# Side-chain swaps in a nanobody against a bacterial PIN domain

The target is a bacterial PIN domain-containing protein, possibly a single domain of a longer chain. The binder is a nanobody, whose loops CDR1, CDR2 and CDR3 extend from a supporting framework. All structures and binding effects described here come from computation, not from experiment.

Target sequence: MSRHALVLDANILVRAVLGQRVFKLLDAHYRTTAFFAPDDAFADAAKYLPALFARRGLDWAAGANVLARLPALIQCVEESVYGEFEIQARQRIRDVRDWPVLASALALDCPVWTEDQDFFGSGVATWTTSTVTMYLTDTAK

Starting nanobody: DVQLQESGGGLVQAGGSLRLSCAASGSILDFFLVGWWRQAPGKEREFVARISRGGNISLADSVKGRFTISIDSAENTLALQMNRLKPEDTAVYYCFALGGGKYWGQGTQVTVSS

Structure prediction before any mutation:
């Protein structure tokens, strides 16, 4: 049975570190769904998380350890994989900073897991955390 | 644990053709993406061609119209047909697959003489 593929944006990576719901979904499904994120999304998550932890009075050393474990659940893809889709992705998405996520989904021919409505109308299917279980448990494809 | 093995490289005169093949230890149709990258001496590895599991094909601009990528499901191989070869195509060609991880072959040398 073929595994589904799903590309995550940086906000989903951040949620995986800050809370439990996203992390539990990743941990429960990584054997049956291949999770991907572009190197740019990992870099963005690493850039923004320390300030978020500081604002909430949380121990960043603990958060950094969780972030370091995500690559065991989520494959990082480099620009060599998605970069040829840059022009197409930039034309389809309003927030041009998200182009690597869209380009990754185009390169892998798969949906995006995101909370961001900027992916609406981009030509790839999107799943939010509240809906993604339908995709993760769908064995039809 | 996936193993990829390229074959079909060699020395060819400019204008000639070669066909590269990549054998995979698992089913090649189960990868999310398979393709060919190349590395010339003193240069970084660069994209040549790929095919997604959905059948979408992409080629680098420098090889469009000359190279064709395909999967032979009966032989479980990825192929690269290279026509009208130029000295600039001289490189080590690597088979790549993206699945449970990223997998590279050992490479096969293609040398195009003028």
């Amino acid at each position: 049975m073929s595994r589904h593929a799903l590309v995550l944006d940086a906000n989903i990576l951040v949620r995986a570190v800050l809370g439990q719901r996203v992390f539990k979904l990743l941990d429960a499904h990584y054997r049956t769904t291949a999770f991907f994120a572009p190197d740019d999304a990992f870099a963005d998550a690493a850039k923004y998380l320390p300030a978020l932890f500081a604002r909430r009075g949380l121990d960043w050393a603990a958060g950094a350890n969780v972030l370091a474990r995500l690559p065991a659940l989520i494959q990082c893809v480099e620009e060599s994989v998605y970069g040829e889709f840059e022009i197409q992705a930039r034309q389809r998405i309003r927030d041009v900073r998200d182009w690597p996520v869209l380009a990754s989904a185009l390169a892998l021919d798969c949906p995006v897991w995101t909370e961001d409505q900027d992916f609406f109308g981009s030509g790839v299917a999107t799943w939010t955390t509240s809906t993604v279980t339908m995709y993760l448990t769908d064995t039809a494809k | 644990d996936v193993q990829l093995q390229e074959s079909g490289g060699g020395l060819v005169q400019a204008g000639g053709s070669l066909r590269l093949s990549c054998a995979a230890s698992g089913s090649i149709l189960d990868f999310f993406l398979v393709g060919w990258w190349r590395q010339a001496p003193g240069k970084e590895r660069e994209f040549v061609a790929r095919i997604s599991r959905g059948g979408n094909i992409s080629l680098a601009d420098s090889v469009k119209g000359r190279f064709t990528i395909s999967i032979d499901s009966a032989e479980n191989t990825l192929a690269l047909q290279m026509n009208r070869l130029k000295p600039e195509d001289t490189a080590v060609y690597y088979c790549f697959a993206l699945g449970g991880g990223k997998y590279w072959g050992q490479g096969t040398q293609v040398t195009v003489s003028s």

The site on the target combines nonpolar residues, including Phe36, Val81 and Leu108, with polar Gln75 and charged Arg3, Glu84 and Asp109. Numbering runs sequentially along each chain and follows no antibody scheme. Each variant is made from, and compared with, the best design so far, called the current lead.

## Gly100Asp

In the binder's CDR3, Gly100 makes a backbone hydrogen bond to target Gln75. Swapping it for aspartate gives a better predicted binder, which becomes the current lead.

Asp100 only grazes target Arg3 and Gln75, while binder Phe96 gains packing on target Val81. A negative charge near Arg3 may help, though such light contacts do not establish the cause.

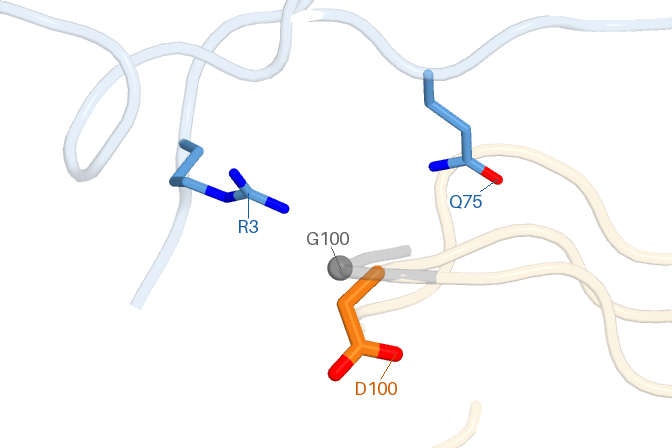
Gly100Asp beside target Arg3 and Gln75, with the old side chain gray, the new one orange and target residues blue. Each close-up shows one of several predicted models, with close polar atoms joined by dashes; only those that persist from model to model count as bonds in the text.

## Lys102Gln

Lys102, also in CDR3, forms a salt bridge with target Glu78 and hydrogen-bonds to the backbone of target Cys76. With glutamine here, predicted affinity is higher, and the swap is carried forward.

Gln102 gives up the salt bridge, keeps the Cys76 bond and adds one to target Gln75. An amide can both donate and accept hydrogen bonds, which probably suits this strand of the target.

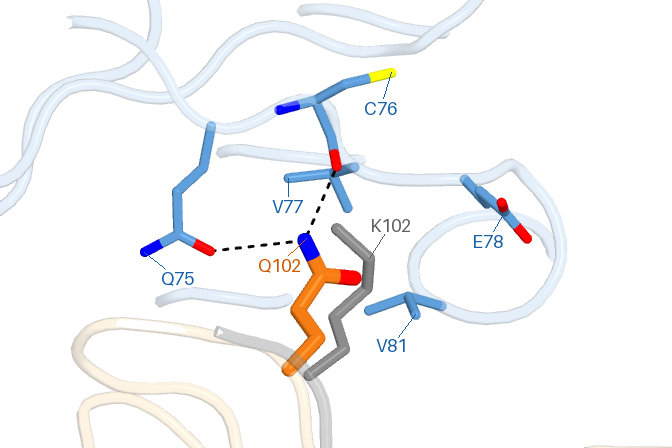
Lys102Gln with target Gln75, Cys76, Glu78 and Val81.

## Gly54Asp, Gly99Asn and Asp100Thr

Gly54 in CDR2 brushes target Asp109. Gly99 and Asp100 bond through their backbones to target Gln75, and in the current lead Asp100 also forms a salt bridge with target Arg3. The triple variant scores below the lead.

The backbone bonds survive, but Thr100 cannot supply the salt bridge, and Asp54 places a negative charge beside target Asp109. Either electrostatic change could contribute.

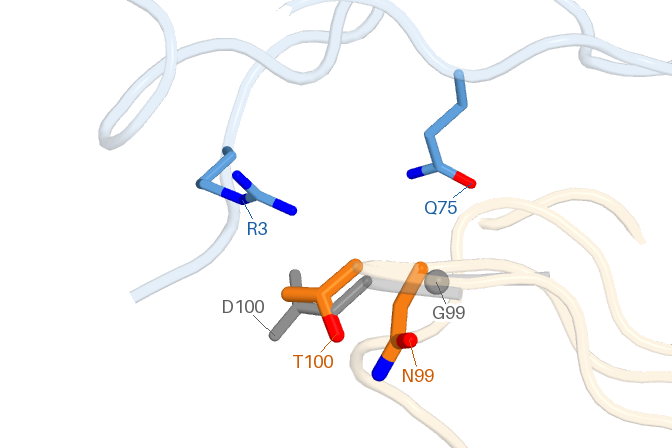
Gly99Asn and Asp100Thr near target Arg3 and Gln75.

## Phe32Met, Arg50Trp and Asp100Val

Phe32 in CDR1 packs against target Arg3, His4, Ala5, Ala34 and Phe36. Arg50 in CDR2 bonds to the backbone of target Leu106 and rests on Ala107, while Asp100 pairs with target Arg3. Replacing all three is predicted to be damaging.

The nanobody shifts on the target. Trp50 packs on target Val81, Phe85 and Ala107, and Val100 meets target Arg31 and Ala34. This new packing apparently fails to repay the lost Leu106 bond and salt bridge, although no single swap can be blamed.

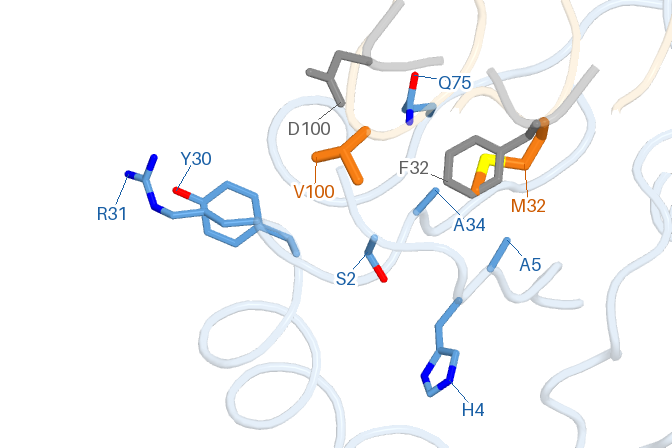
Phe32Met and Asp100Val with target His4, Ala5, Arg31 and Ala34.

## Leu98Gln

Leu98 in CDR3 packs on target Phe36 and Leu108. The glutamine variant is predicted to bind worse.

Gln98 keeps that packing and bonds to target Gln75, but binder Gln102 loses its own bond to Gln75. The likely net effect is to trade one hydrogen bond for another while putting a polar group against a nonpolar surface.

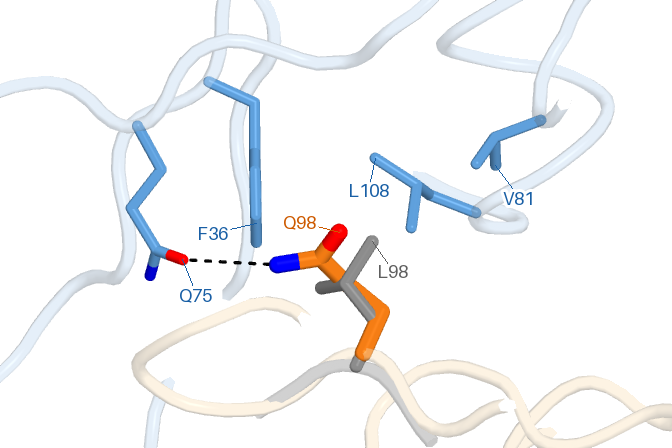
Leu98Gln among target Phe36, Gln75, Val81 and Leu108.

## Leu98Tyr

Tyrosine places an aromatic ring where Leu98 meets target Phe36 and Leu108. This variant is a poorer predicted binder than the lead.

Tyr98 adds packing on target Val81 and bonds to target Gln75 and the Cys76 backbone. However, binder Leu33 loses its packing on the target, and framework Trp37 loses a bond to the target's Ser80 backbone. The ring seems to gain contacts at its neighbors' expense.

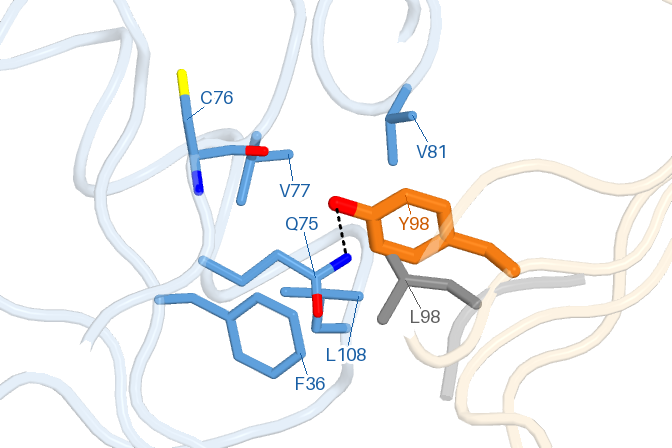
Leu98Tyr with target Phe36, Gln75, Cys76, Val81 and Leu108.

## Leu33Trp

Leu33 in CDR1 lies against target Ala107 and Leu108. When it becomes tryptophan, predicted affinity is lower.

Trp33 bonds to the backbone of target Val81 but no longer packs on Leu108. Backbone bonds to the target from binder Trp37 and, at Leu106, from Arg50 disappear, as does the Asp100 salt bridge. The large ring probably cannot fit without disturbing its surroundings.

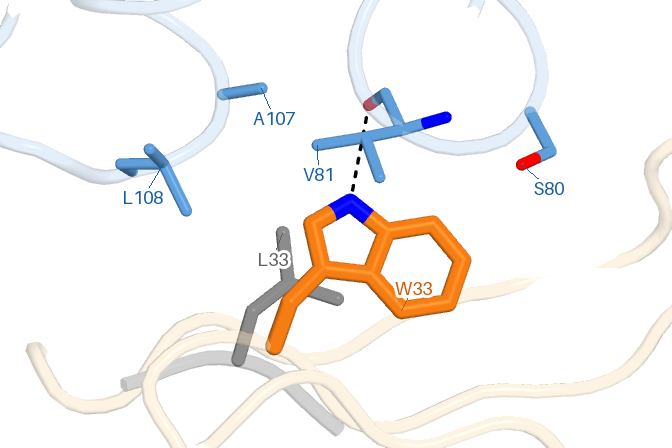
Leu33Trp beside target Ser80, Val81, Ala107 and Leu108.

## Ser52Thr

Ser52 in CDR2 packs on target Asp109 and hydrogen-bonds to it. Threonine is predicted to be tolerated, scoring about level with the lead, which stays in place.

Thr52 makes the same contacts. The shared hydroxyl presumably does the work, with the extra methyl group adding little.

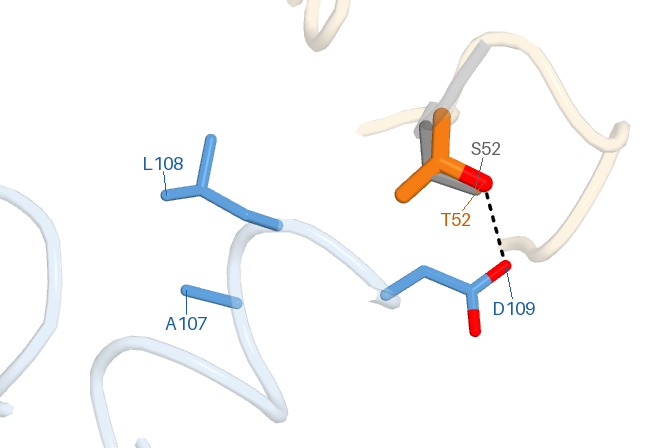
Ser52Thr next to target Ala107, Leu108 and Asp109.

## Leu98Glu

Glutamate introduces a charge where binder Leu98 touches target Phe36 and Leu108. The variant scores far below the lead.

Its contacts mirror those of Gln98, including the bond to target Gln75 gained at the expense of binder Gln102. The greater penalty therefore probably reflects charge: a carboxylate is costlier than an amide to withdraw from water into nonpolar surroundings.

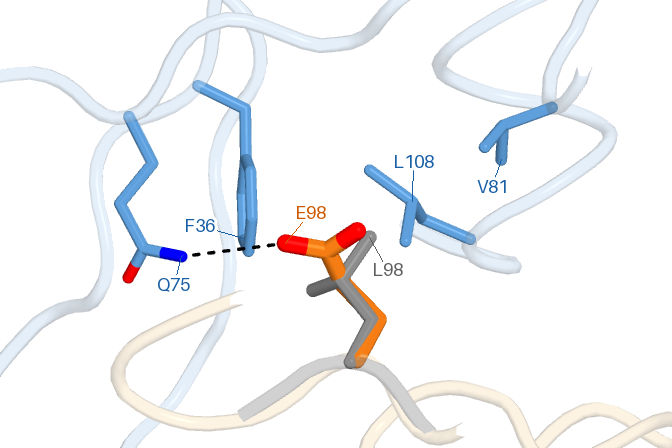
Leu98Glu among target Phe36, Gln75, Val81 and Leu108.

## Asp30Ser, Phe32Trp and Leu33Asp

In CDR1, Asp30 has no consistent contact with the target, Phe32 covers the patch from target Arg3 to Phe36, and Leu33 packs on target Ala107 and Leu108. The combined swaps are predicted to be severely damaging.

Ser30 just reaches target Met1, and Trp32 extends its packing to target Ser2. Asp33 loses Leu108, and binder Ser52 lets go of target Asp109. A charge replacing a nonpolar contact is a plausible cause, but is not isolated here.

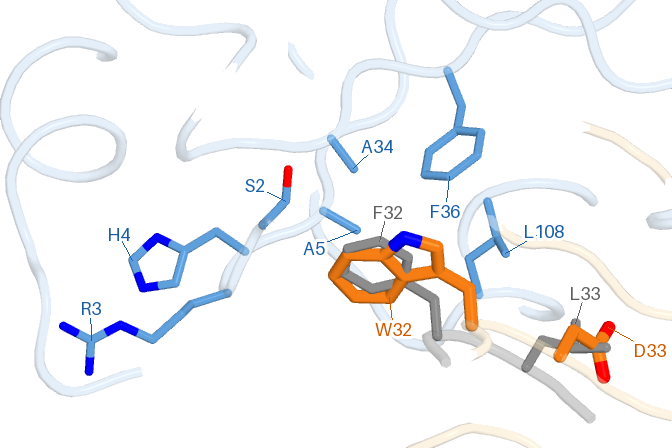
Phe32Trp and Leu33Asp with target Ser2, Arg3, Phe36 and Leu108.

## Phe32Leu, Arg53Gln and Gly54Asn

Phe32 spans the same target patch, Arg53 in CDR2 bonds to the backbone of target Arg3, and Gly54 lightly touches target Asp109. This variant is predicted to bind better and becomes the current lead, carrying all three swaps forward.

Leu32 makes a smaller contact, on target Arg3 and Phe36. Gln53 keeps the backbone bond and packs on target Ser2 and Arg3, while Asn54 bonds to Asp109. Removing a positive charge near Arg3 and adding a donor for Asp109 may both help, but the credit belongs to the set.

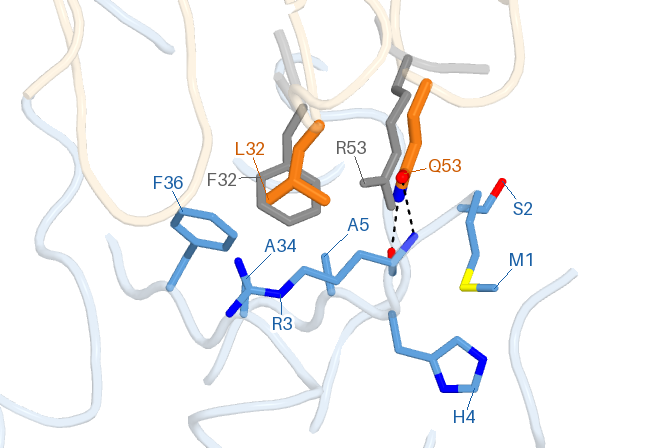
Phe32Leu and Arg53Gln with target Ser2, Arg3, Ala34 and Phe36.

## Leu33Phe, Ser52Glu and Gly101Leu

Binder Leu33 now packs on target Leu108, Ser52 bonds to target Asp109, and Gly101 in CDR3 skims target Gln75. With all three replaced, predicted affinity is much lower.

The variant cannot be placed reliably on the target, so its contacts offer no explanation. Repulsion between Glu52 and target Asp109, or crowding by the larger side chains, is only conjecture.

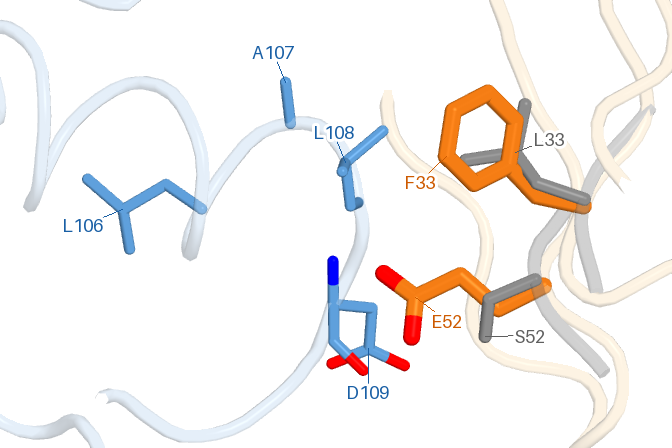
Leu33Phe and Ser52Glu, laid onto the earlier design's pose, near target Leu106, Ala107, Leu108 and Asp109.

## Leu32Tyr, Leu98Phe and Asp100Lys

Binder Leu32 and Leu98 both touch target Phe36, and Asp100 holds its salt bridge to target Arg3. This combination is a far poorer predicted binder.

Both new rings pack more widely, and Tyr32 bonds to Arg3. Yet Lys100 only grazes target Gln75, and binder Gln53 loses its packing on target Ser2 and Arg3. Charge reversal and excess bulk may share the responsibility.

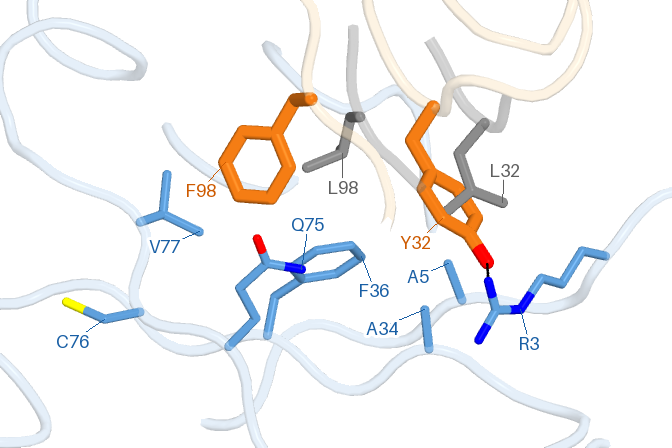
Leu32Tyr and Leu98Phe with target Arg3, Phe36, Gln75 and Val77.

## Leu98Gly

Glycine removes the side chain with which binder Leu98 packs on target Phe36 and Leu108. The variant scores below the lead.

Gly98 makes no lasting contact with the target. Together with the other swaps here, this suggests that the position needs filling by a nonpolar group of about leucine's size.

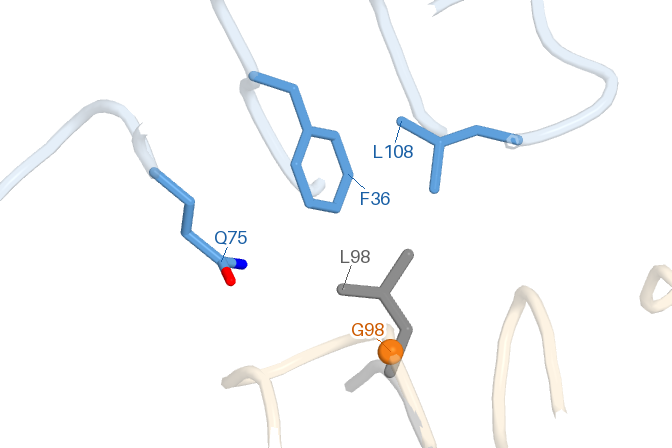
Leu98Gly beside target Phe36, Gln75 and Leu108.

## Leu33Phe, Asp100Gln and Gly101Thr

These swaps alter binder Leu33 on target Leu108, Asp100 opposite target Arg3, and Gly101 beside target Gln75. The variant is predicted to bind much worse.

Again no dependable binding position emerges, leaving the cause open. Both such variants contain Phe33 and replace Gly101, but neither separates those changes.

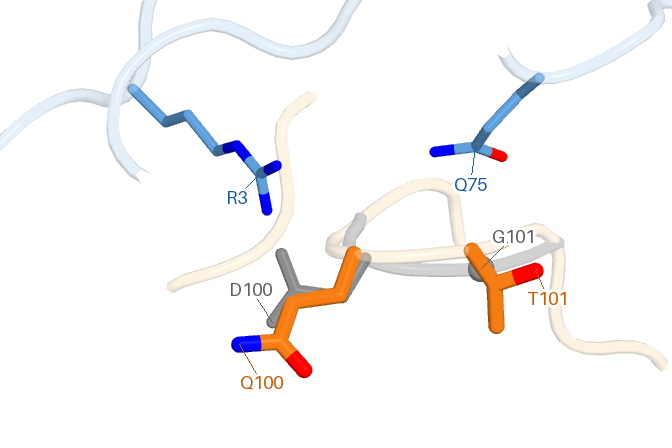
Asp100Gln and Gly101Thr near target Arg3 and Gln75.

## Gln102Ser

Binder Gln102 hydrogen-bonds to target Gln75 and the Cys76 backbone. With serine, predicted affinity is far lower.

Ser102 makes neither bond and scarcely reaches Gln75. Since lysine and glutamine both reach Cys76, serine is probably too short.

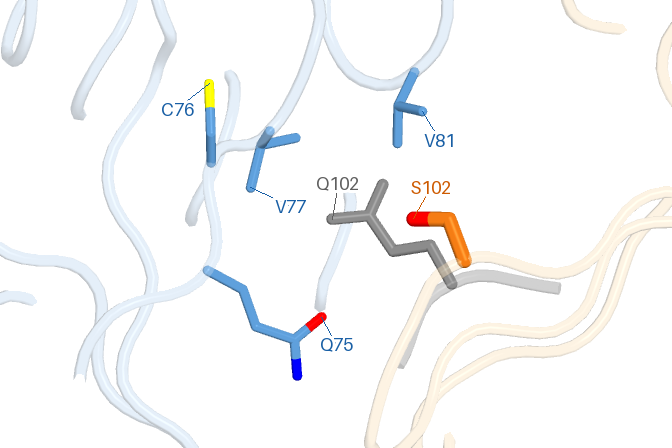
Gln102Ser with target Gln75, Cys76, Val77 and Val81.

## The final design

The best design carries Phe32Leu, Arg53Gln, Gly54Asn, Gly100Asp and Lys102Gln. It is a far better predicted binder than the starting nanobody, and its interface is modelled with confidence.

Final sequence: DVQLQESGGGLVQAGGSLRLSCAASGSILDFLLVGWWRQAPGKEREFVARISQNGNISLADSVKGRFTISIDSAENTLALQMNRLKPEDTAVYYCFALGDGQYWGQGTQVTVSS

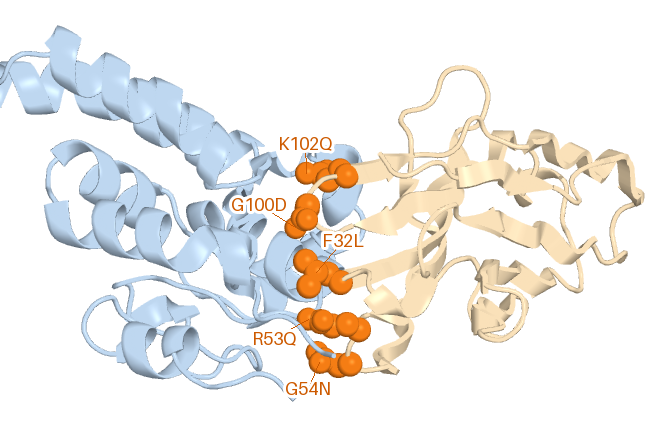
The final complex, with the target pale blue, the binder pale orange and side chains that differ from the start as orange spheres.

## What this target wants from a binder

The predictions favor moderately sized nonpolar side chains against target Phe36 and Leu108. The clearest case is binder Leu98, which outscores polar, charged, aromatic and glycine replacements. Leu33 is likewise preferred to tryptophan, while support for Leu32 comes only from combined swaps.

Around this patch, the predictions favor well-placed polar groups. In CDR3, glutamine at 102 reaches target Gln75 and Cys76, and aspartate at 100 complements target Arg3. In CDR2, a small hydroxyl side chain at 52 joins Asn54 and Asn56 in bonding to target Asp109. Binder Gln53 and Arg50 engage the target backbone, at Arg3 and at Leu106 and Ala107 respectively. Framework Trp37 and Phe47 extend the interface over target Ser80, Val81, Glu84 and Phe85, though neither is varied.

The predictions argue against charge at binder position 98, large rings at 33 or 98, and a short side chain at 102. Less certainly, they disfavor acidic groups near target Asp109, loss of the negative charge at 100, and replacement of Gly101. Extra contacts are a poor guide on their own, because a larger side chain can displace what its neighbors already contribute.